The target is the gliding motility lipoprotein GldH from Bacteroidota.

Target sequence: MTKVSNAETKRKNTENRTGKMKTTTRTKARNKPKGFVFALFILLALCSCDQSKIFEQNVSFPDNIWLTKNKLAFEVVIEDTSSVHNVIFNIRNTDLYKYNNLWLFINTTFPDGTVFNDTIDYALANETGAWLGDGLGGFYGLKVPYRLKVKFPASGTYRFVIQQAMRENKLIGISDFGLRIEKTSI

Starting binder: MPRKFQPPEPKNLEEARKILRSLLESPKSPFTPVFPGEEYPYSSFGEGQKELIEELKKYIEEN

The predicted pose of the binder on its target:
Amino acid sequence: MTKVSNAETKRKNTENRTGKMKTTTRTKARNKPKGFVFALFILLALCSCDQSKIFEQNVSFPDNIWLTKNKLAFEVVIEDTSSVHNVIFNIRNTDLYKYNNLWLFINTTFPDGTVFNDTIDYALANETGAWLGDGLGGFYGLKVPYRLKVKFPASGTYRFVIQQAMRENKLIGISDFGLRIEKTSI
Amino acid sequence: MPRKFQPPEPKNLEEARKILRSLLESPKSPFTPVFPGEEYPYSSFGEGQKELIEELKKYIEEN
């Protein structure tokens, strides 16, 4: 129940000197608990934002030029062979990139020394020429899948070596390339 | 307006064989898919990849 008009609350406090009271203690503590609860919520949100990420590394290319000879090497230690993961590339292009696609050579060395090679073509623009990536200032970041919903066959070190396969020694307009591995529930 | 790049041309026989092998073996990746067929990307796409396979076979036969 409340008198209550709820008035008082009172808050009064104190209003108080008459001792109505009961609601007032909640009110003062309410402000403090609200601040504490809000801070706790922010902390929890920060903790949960990227808990699926097990690896992410991005490389920036000087002058936004990816040289053919500049092979990117990512070494990832995997201990978890039972969970499902996504292996993703991060690609960022600029408005100076003149193609709507990007061919890659991908070399993967598994912990047992087995080597696997992929040649893959990724779209960076749609049929009308609009960039698929998100961003401002003429930079467009795109996540593309390399292997989705997979398990790693062994624990140990995996080495991914990525080379641009566009047949231009100086590929203008790719500003960044990265590898991301994240755990997924499917 | 960006234009589509043609598939990569090999520099030599070694590279041609490497690229061809990667194209033919890509579905047999050692990674273990939970749902086969849902995991593999974005080759932009069967026509370009098919054309590159045929061009590489021809290059290897001629060199």

Every structure and every effect on binding described here comes from computation, not from measurement.

## Mutant 1: P8D

What does P8D do in the binder's N-terminal loop?

Prediction: It is deleterious relative to the starting design, our first reference, which stays. Pro8 rests against the target's Trp103 and Ala165, whereas the mutant has no reliable modelled placement. A charge probably suits this nonpolar patch poorly.

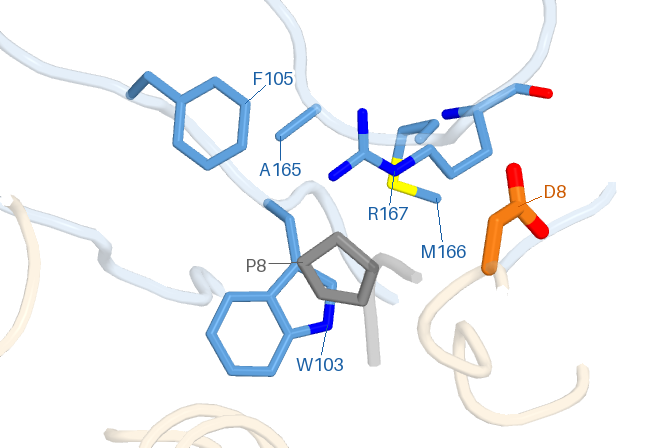
P8D laid onto the reference pose near target Trp103 and Ala165, with the old side chain gray, the new one orange and target residues blue. Each close-up shows one of several predicted models, with close polar atoms joined by dashes; some don't hold up in repeat predictions, and the text doesn't count them.

## Mutant 2: E39I

Does replacing a loop charge with a hydrocarbon, E39I, matter?

Prediction: The change is neutral and is not kept. Glu39 only grazes the target's Leu148, and Ile39 finds no lasting partner, so this position seems to contribute little.

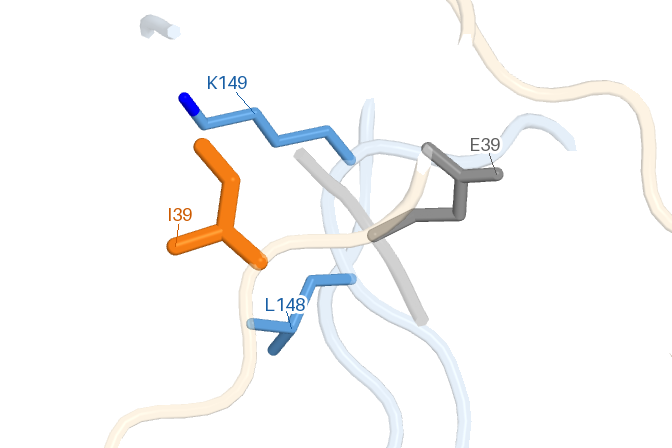
E39I near target Leu148 and Lys149, with the old binder laid onto the new pose.

## Mutant 3: P8E, K28L, P33I

How do three loop changes, P8E, K28L and P33I, fare together?

Prediction: The mutant binds far worse and is dropped. Its position on the target is uncertain. Lys28 and Pro33 had only marginal contacts, while Pro8 lay on Trp103 and Ala165. Charge at position 8 is again a suspect, but no single change can be blamed.

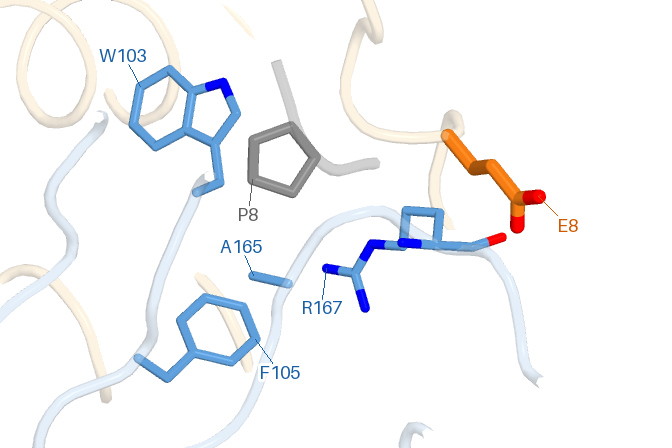
P8E laid onto the reference pose near target Trp103 and Ala165.

## Mutant 4: F31D

What follows when F31D swaps a loop's aromatic ring for a carboxylate?

Prediction: Binding is worse, and the reference stands. Phe31 nestles among the target's Phe110, Arg147, Val150, Phe152 and Phe160. With Asp31, no dependable complex emerges. Despite the arginine, this pocket is mostly hydrophobic, and burying a charge there is probably costly.

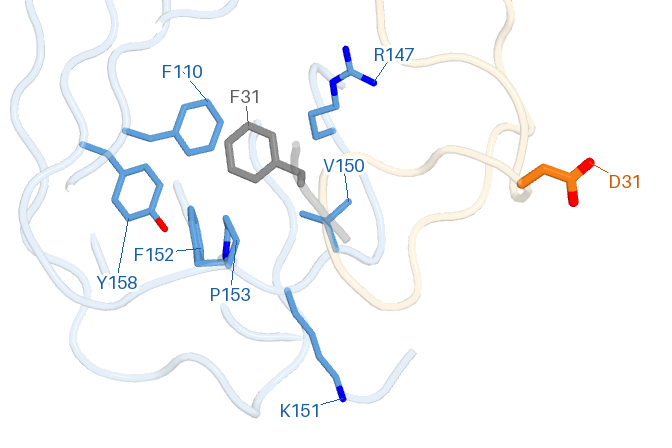
F31D laid onto the reference pose among target Phe110, Arg147, Val150 and Phe152.

## Mutant 5: S22L

How does the binder's first helix respond to S22L?

Prediction: The change is strongly deleterious and is discarded. Ser22 sits against the target's Asn117 and Asp118 and hydrogen-bonds to Thr119. The mutant's pose is unresolved, but leucine cannot make that bond and may be too bulky so close to the target strand.

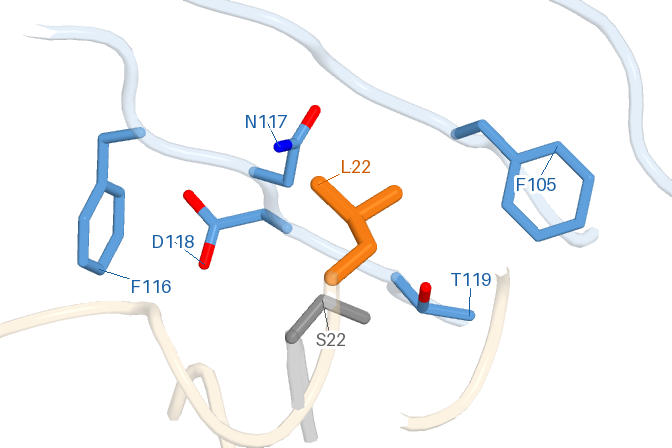
S22L laid onto the reference pose beside target Asn117, Asp118 and Thr119.

## Mutant 6: E15I

What about E15I, in the same helix?

Prediction: This mutant binds worse, so Glu15 stays. The glutamate forms a salt bridge with the target's Arg167, which isoleucine cannot do. That loss is a plausible cause, though the mutant has no trustworthy pose to inspect.

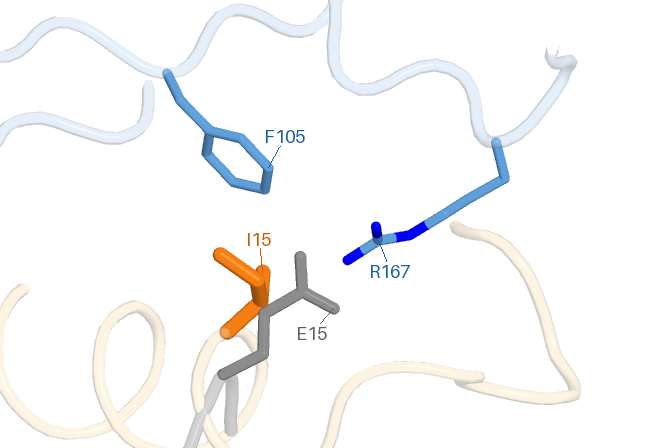
E15I laid onto the reference pose near target Phe105 and Arg167.

## Mutant 7: R3G, P8A, S29P

What is the joint effect of R3G, P8A and S29P, all in loops?

Prediction: They are strongly deleterious, and none is kept. In the reference, Arg3 lies on the target's Tyr99 and pairs its backbone with Lys98 and Asn100, Pro8 meets Trp103, and Ser29 touches Phe116. The mutant cannot be placed with confidence. Lost packing or altered loop stiffness could be responsible, but the changes cannot be separated.

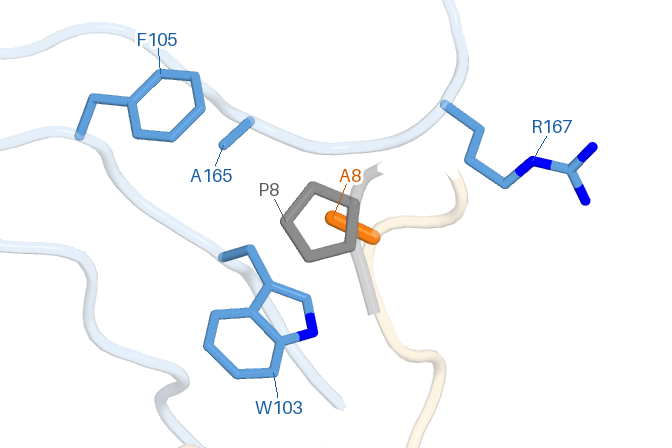
P8A near target Trp103, Phe105 and Ala165.

## Mutant 8: K4E, T32I

What happens when the loop changes K4E and T32I are combined?

Prediction: The pair is beneficial, and this mutant becomes the reference. Lys4 leaned on the target's Asn100; Glu4 makes a backbone hydrogen bond with it and touches Tyr99. Ile32 keeps threonine's backbone bond to Lys151 and adds packing against Lys151 and Pro153, whose hydrocarbon surfaces suit isoleucine. The binder's Ser26 loses its hydrogen bonds, yet the gains apparently outweigh this. Either change, or both, may be responsible.

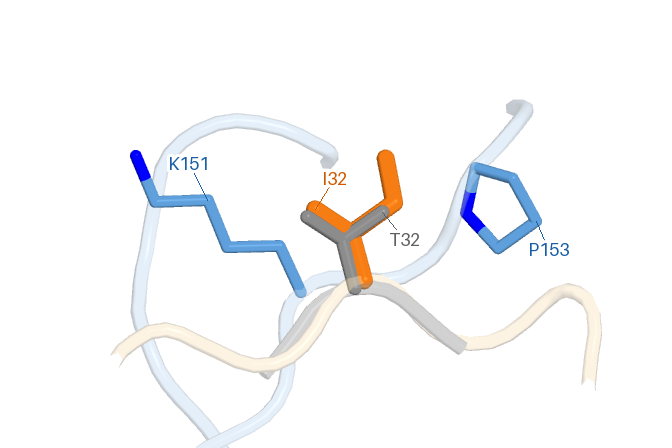
T32I beside target Lys151 and Pro153.

## Mutant 9: P2K, F5S, P7F

How does the N-terminal loop take P2K, F5S and P7F?

Prediction: The mutant binds better, and all three changes pass into the new reference. Lys2, like Pro2, only skims the target. Ser5 gives up phenylalanine's packing on the target's Asn101. Phe7 keeps the backbone bond to Arg167 but rests on Trp103, where Pro7 rested on Arg167. Contact between aromatic rings is an appealing explanation, although P7F is not tested alone.

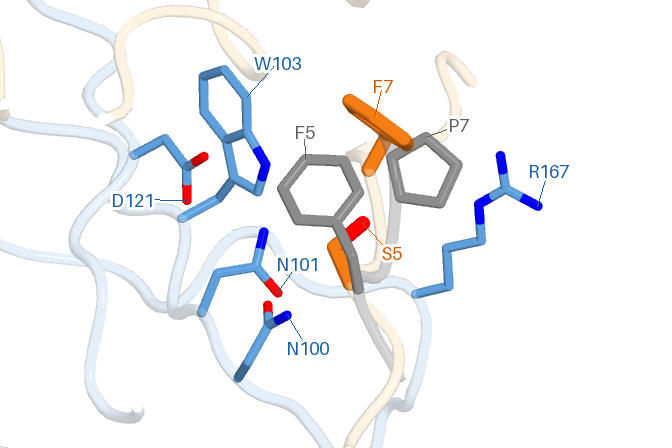
F5S and P7F near target Asn101, Trp103 and Arg167.

## Mutant 10: Q6M

In that same loop, what does Q6M do?

Prediction: It is strongly deleterious, and the reference is unchanged. The binder's Gln6 hydrogen-bonds to the target's Tyr99 and to the backbone of Arg167. Met6 keeps the backbone bonds to Asn101 and Trp103 and still touches Tyr99 and Met166, but loses those side-chain bonds and the packing on Arg167. Similar size, it seems, cannot replace an amide.

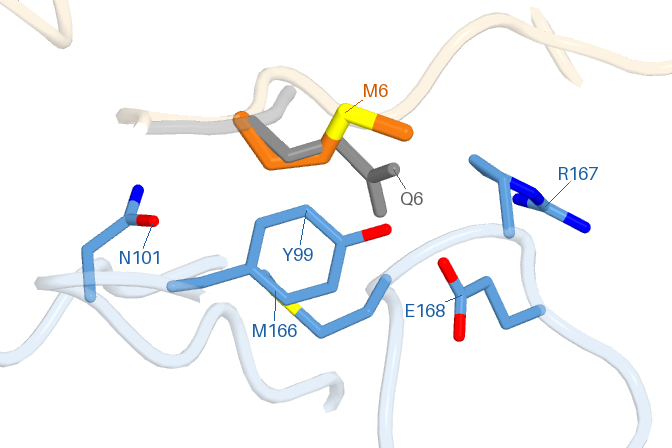
Q6M among target Tyr99, Asn101, Met166 and Arg167.

## Mutant 11: K2T

Does K2T, near the start of the chain, make a difference?

Prediction: Binding is about the same, and Lys2 remains. Both side chains merely brush the target loop around Glu127 and Thr128, so there is probably little to gain or lose.

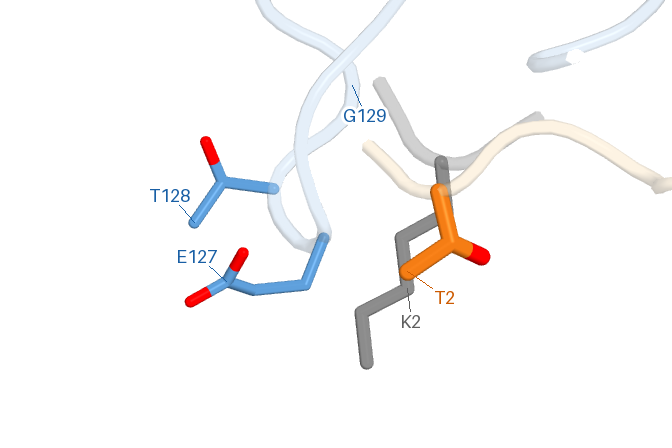
K2T near target Glu127, Thr128 and Gly129.

## Mutant 12: M1V, Q6M

What if M1V accompanies Q6M?

Prediction: The pair is deleterious and is not adopted. Val1 preserves methionine's backbone bond to the target's Thr128. Met6 again lacks glutamine's side-chain hydrogen bonds. It does keep the packing on Arg167 here, which may explain why the setback is smaller than with Q6M alone.

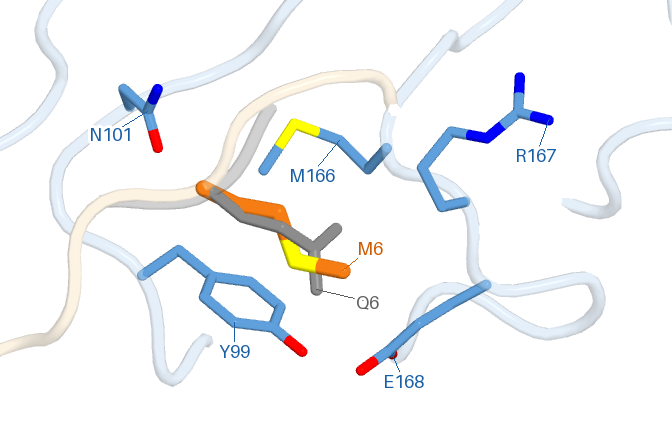
Q6M, in the double mutant, near target Tyr99, Met166 and Arg167.

## Mutant 13: Q6D, K18L, P30V

How do Q6D and P30V in the loops fare alongside K18L in the first helix?

Prediction: The mutant binds worse, so the reference holds. Asp6 gains a salt bridge with the target's Arg167 but loses the hydrogen bonds to Tyr99 and the Arg167 backbone. Leu18 lacks even lysine's faint contact with Asn117, while Val30 meets Phe110 and Phe116 as proline did. The result fits a need for glutamine's amide, without isolating it.

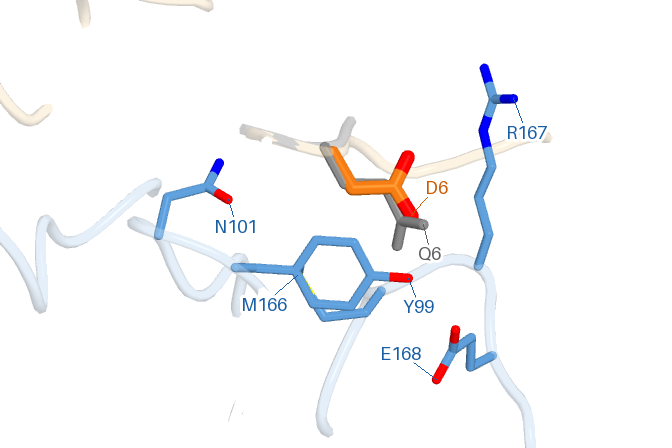
Q6D near target Tyr99, Asn101 and Arg167.

## Mutant 14: F31L

What comes of putting an aliphatic side chain at position 31 with F31L?

Prediction: The change is beneficial and joins the reference. Leu31 retains contact with the target's Phe110, Arg147, Val150 and Phe152, but no longer reaches Thr108, Tyr158 or Phe160. The binder's Glu39 and Tyr40 also lose contacts, so the contacts do not explain the gain. Perhaps leucine fits the pocket more easily while remaining hydrophobic, unlike aspartate.

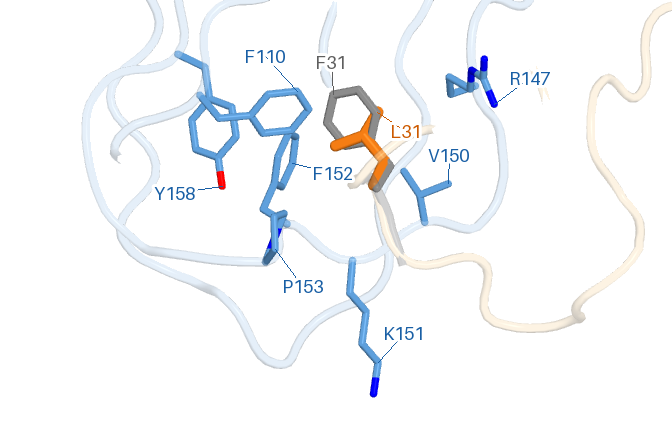
F31L among target Phe110, Arg147, Val150 and Phe152.

## Mutant 15: S5D, L31Y, I32F

Where do the loop changes S5D, L31Y and I32F lead?

Prediction: The mutant binds far worse and is set aside. Asp5 rests on the target's Asn101, which serine only grazed. Of leucine's partners, Tyr31 keeps just Phe110. Phe32 moves onto Phe110, Arg147 and Val150, giving up the backbone bond to Lys151 and the packing on Lys151 and Pro153. The larger rings may push this loop out of register, though individual blame is uncertain.

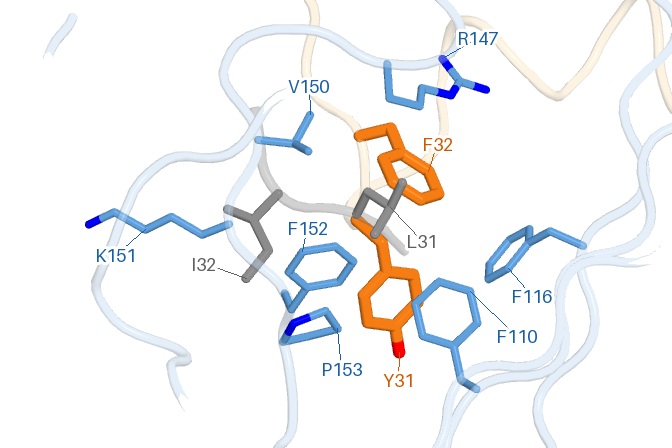
L31Y and I32F near target Phe110, Arg147, Val150 and Lys151.

## What the predictions favor

The best design is mutant 14, carrying P2K, K4E, F5S, P7F, F31L and T32I. It is predicted to bind far better than the starting binder.

Final sequence: MKRESQFPEPKNLEEARKILRSLLESPKSPLIPVFPGEEYPYSSFGEGQKELIEELKKYIEEN

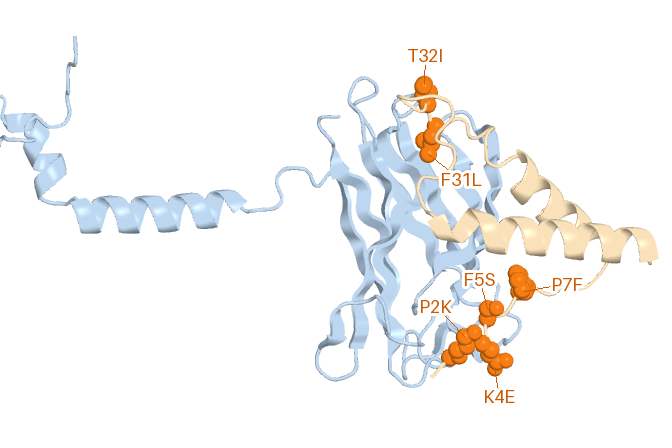
The final complex, with the target pale blue, the binder pale orange and side chains that differ from the start as orange spheres.

The predictions favor an N-terminal loop that hydrogen-bonds along the target's Asn100, Asn101 and Trp103. Glutamine suits binder position 6, where its amide reaches Tyr99 and the Arg167 backbone. Phe7 and Pro8 give the target's Trp103 nonpolar cover. In the first helix, the preference is for small, polar Ser22 against the target's Thr119, and for keeping Glu15, although Glu9 supplies the salt bridge to Arg167 in the final model.

Further along, the target's pocket around Phe110, Val150 and Phe152 favors a hydrophobic residue at binder position 31, with leucine ahead of phenylalanine. Ile32 beside it covers Lys151 and Pro153, while the backbones of binder residues 32 and 34 pair with Lys151 and Lys149. Binder positions 2 and 39 appear tolerant.

The modelled results argue against aspartate at binder position 8 or 31, a bulky hydrophobe at 22, and losing the charge at 15 or the amide at 6. Less certainly, they also discourage large rings at both 31 and 32.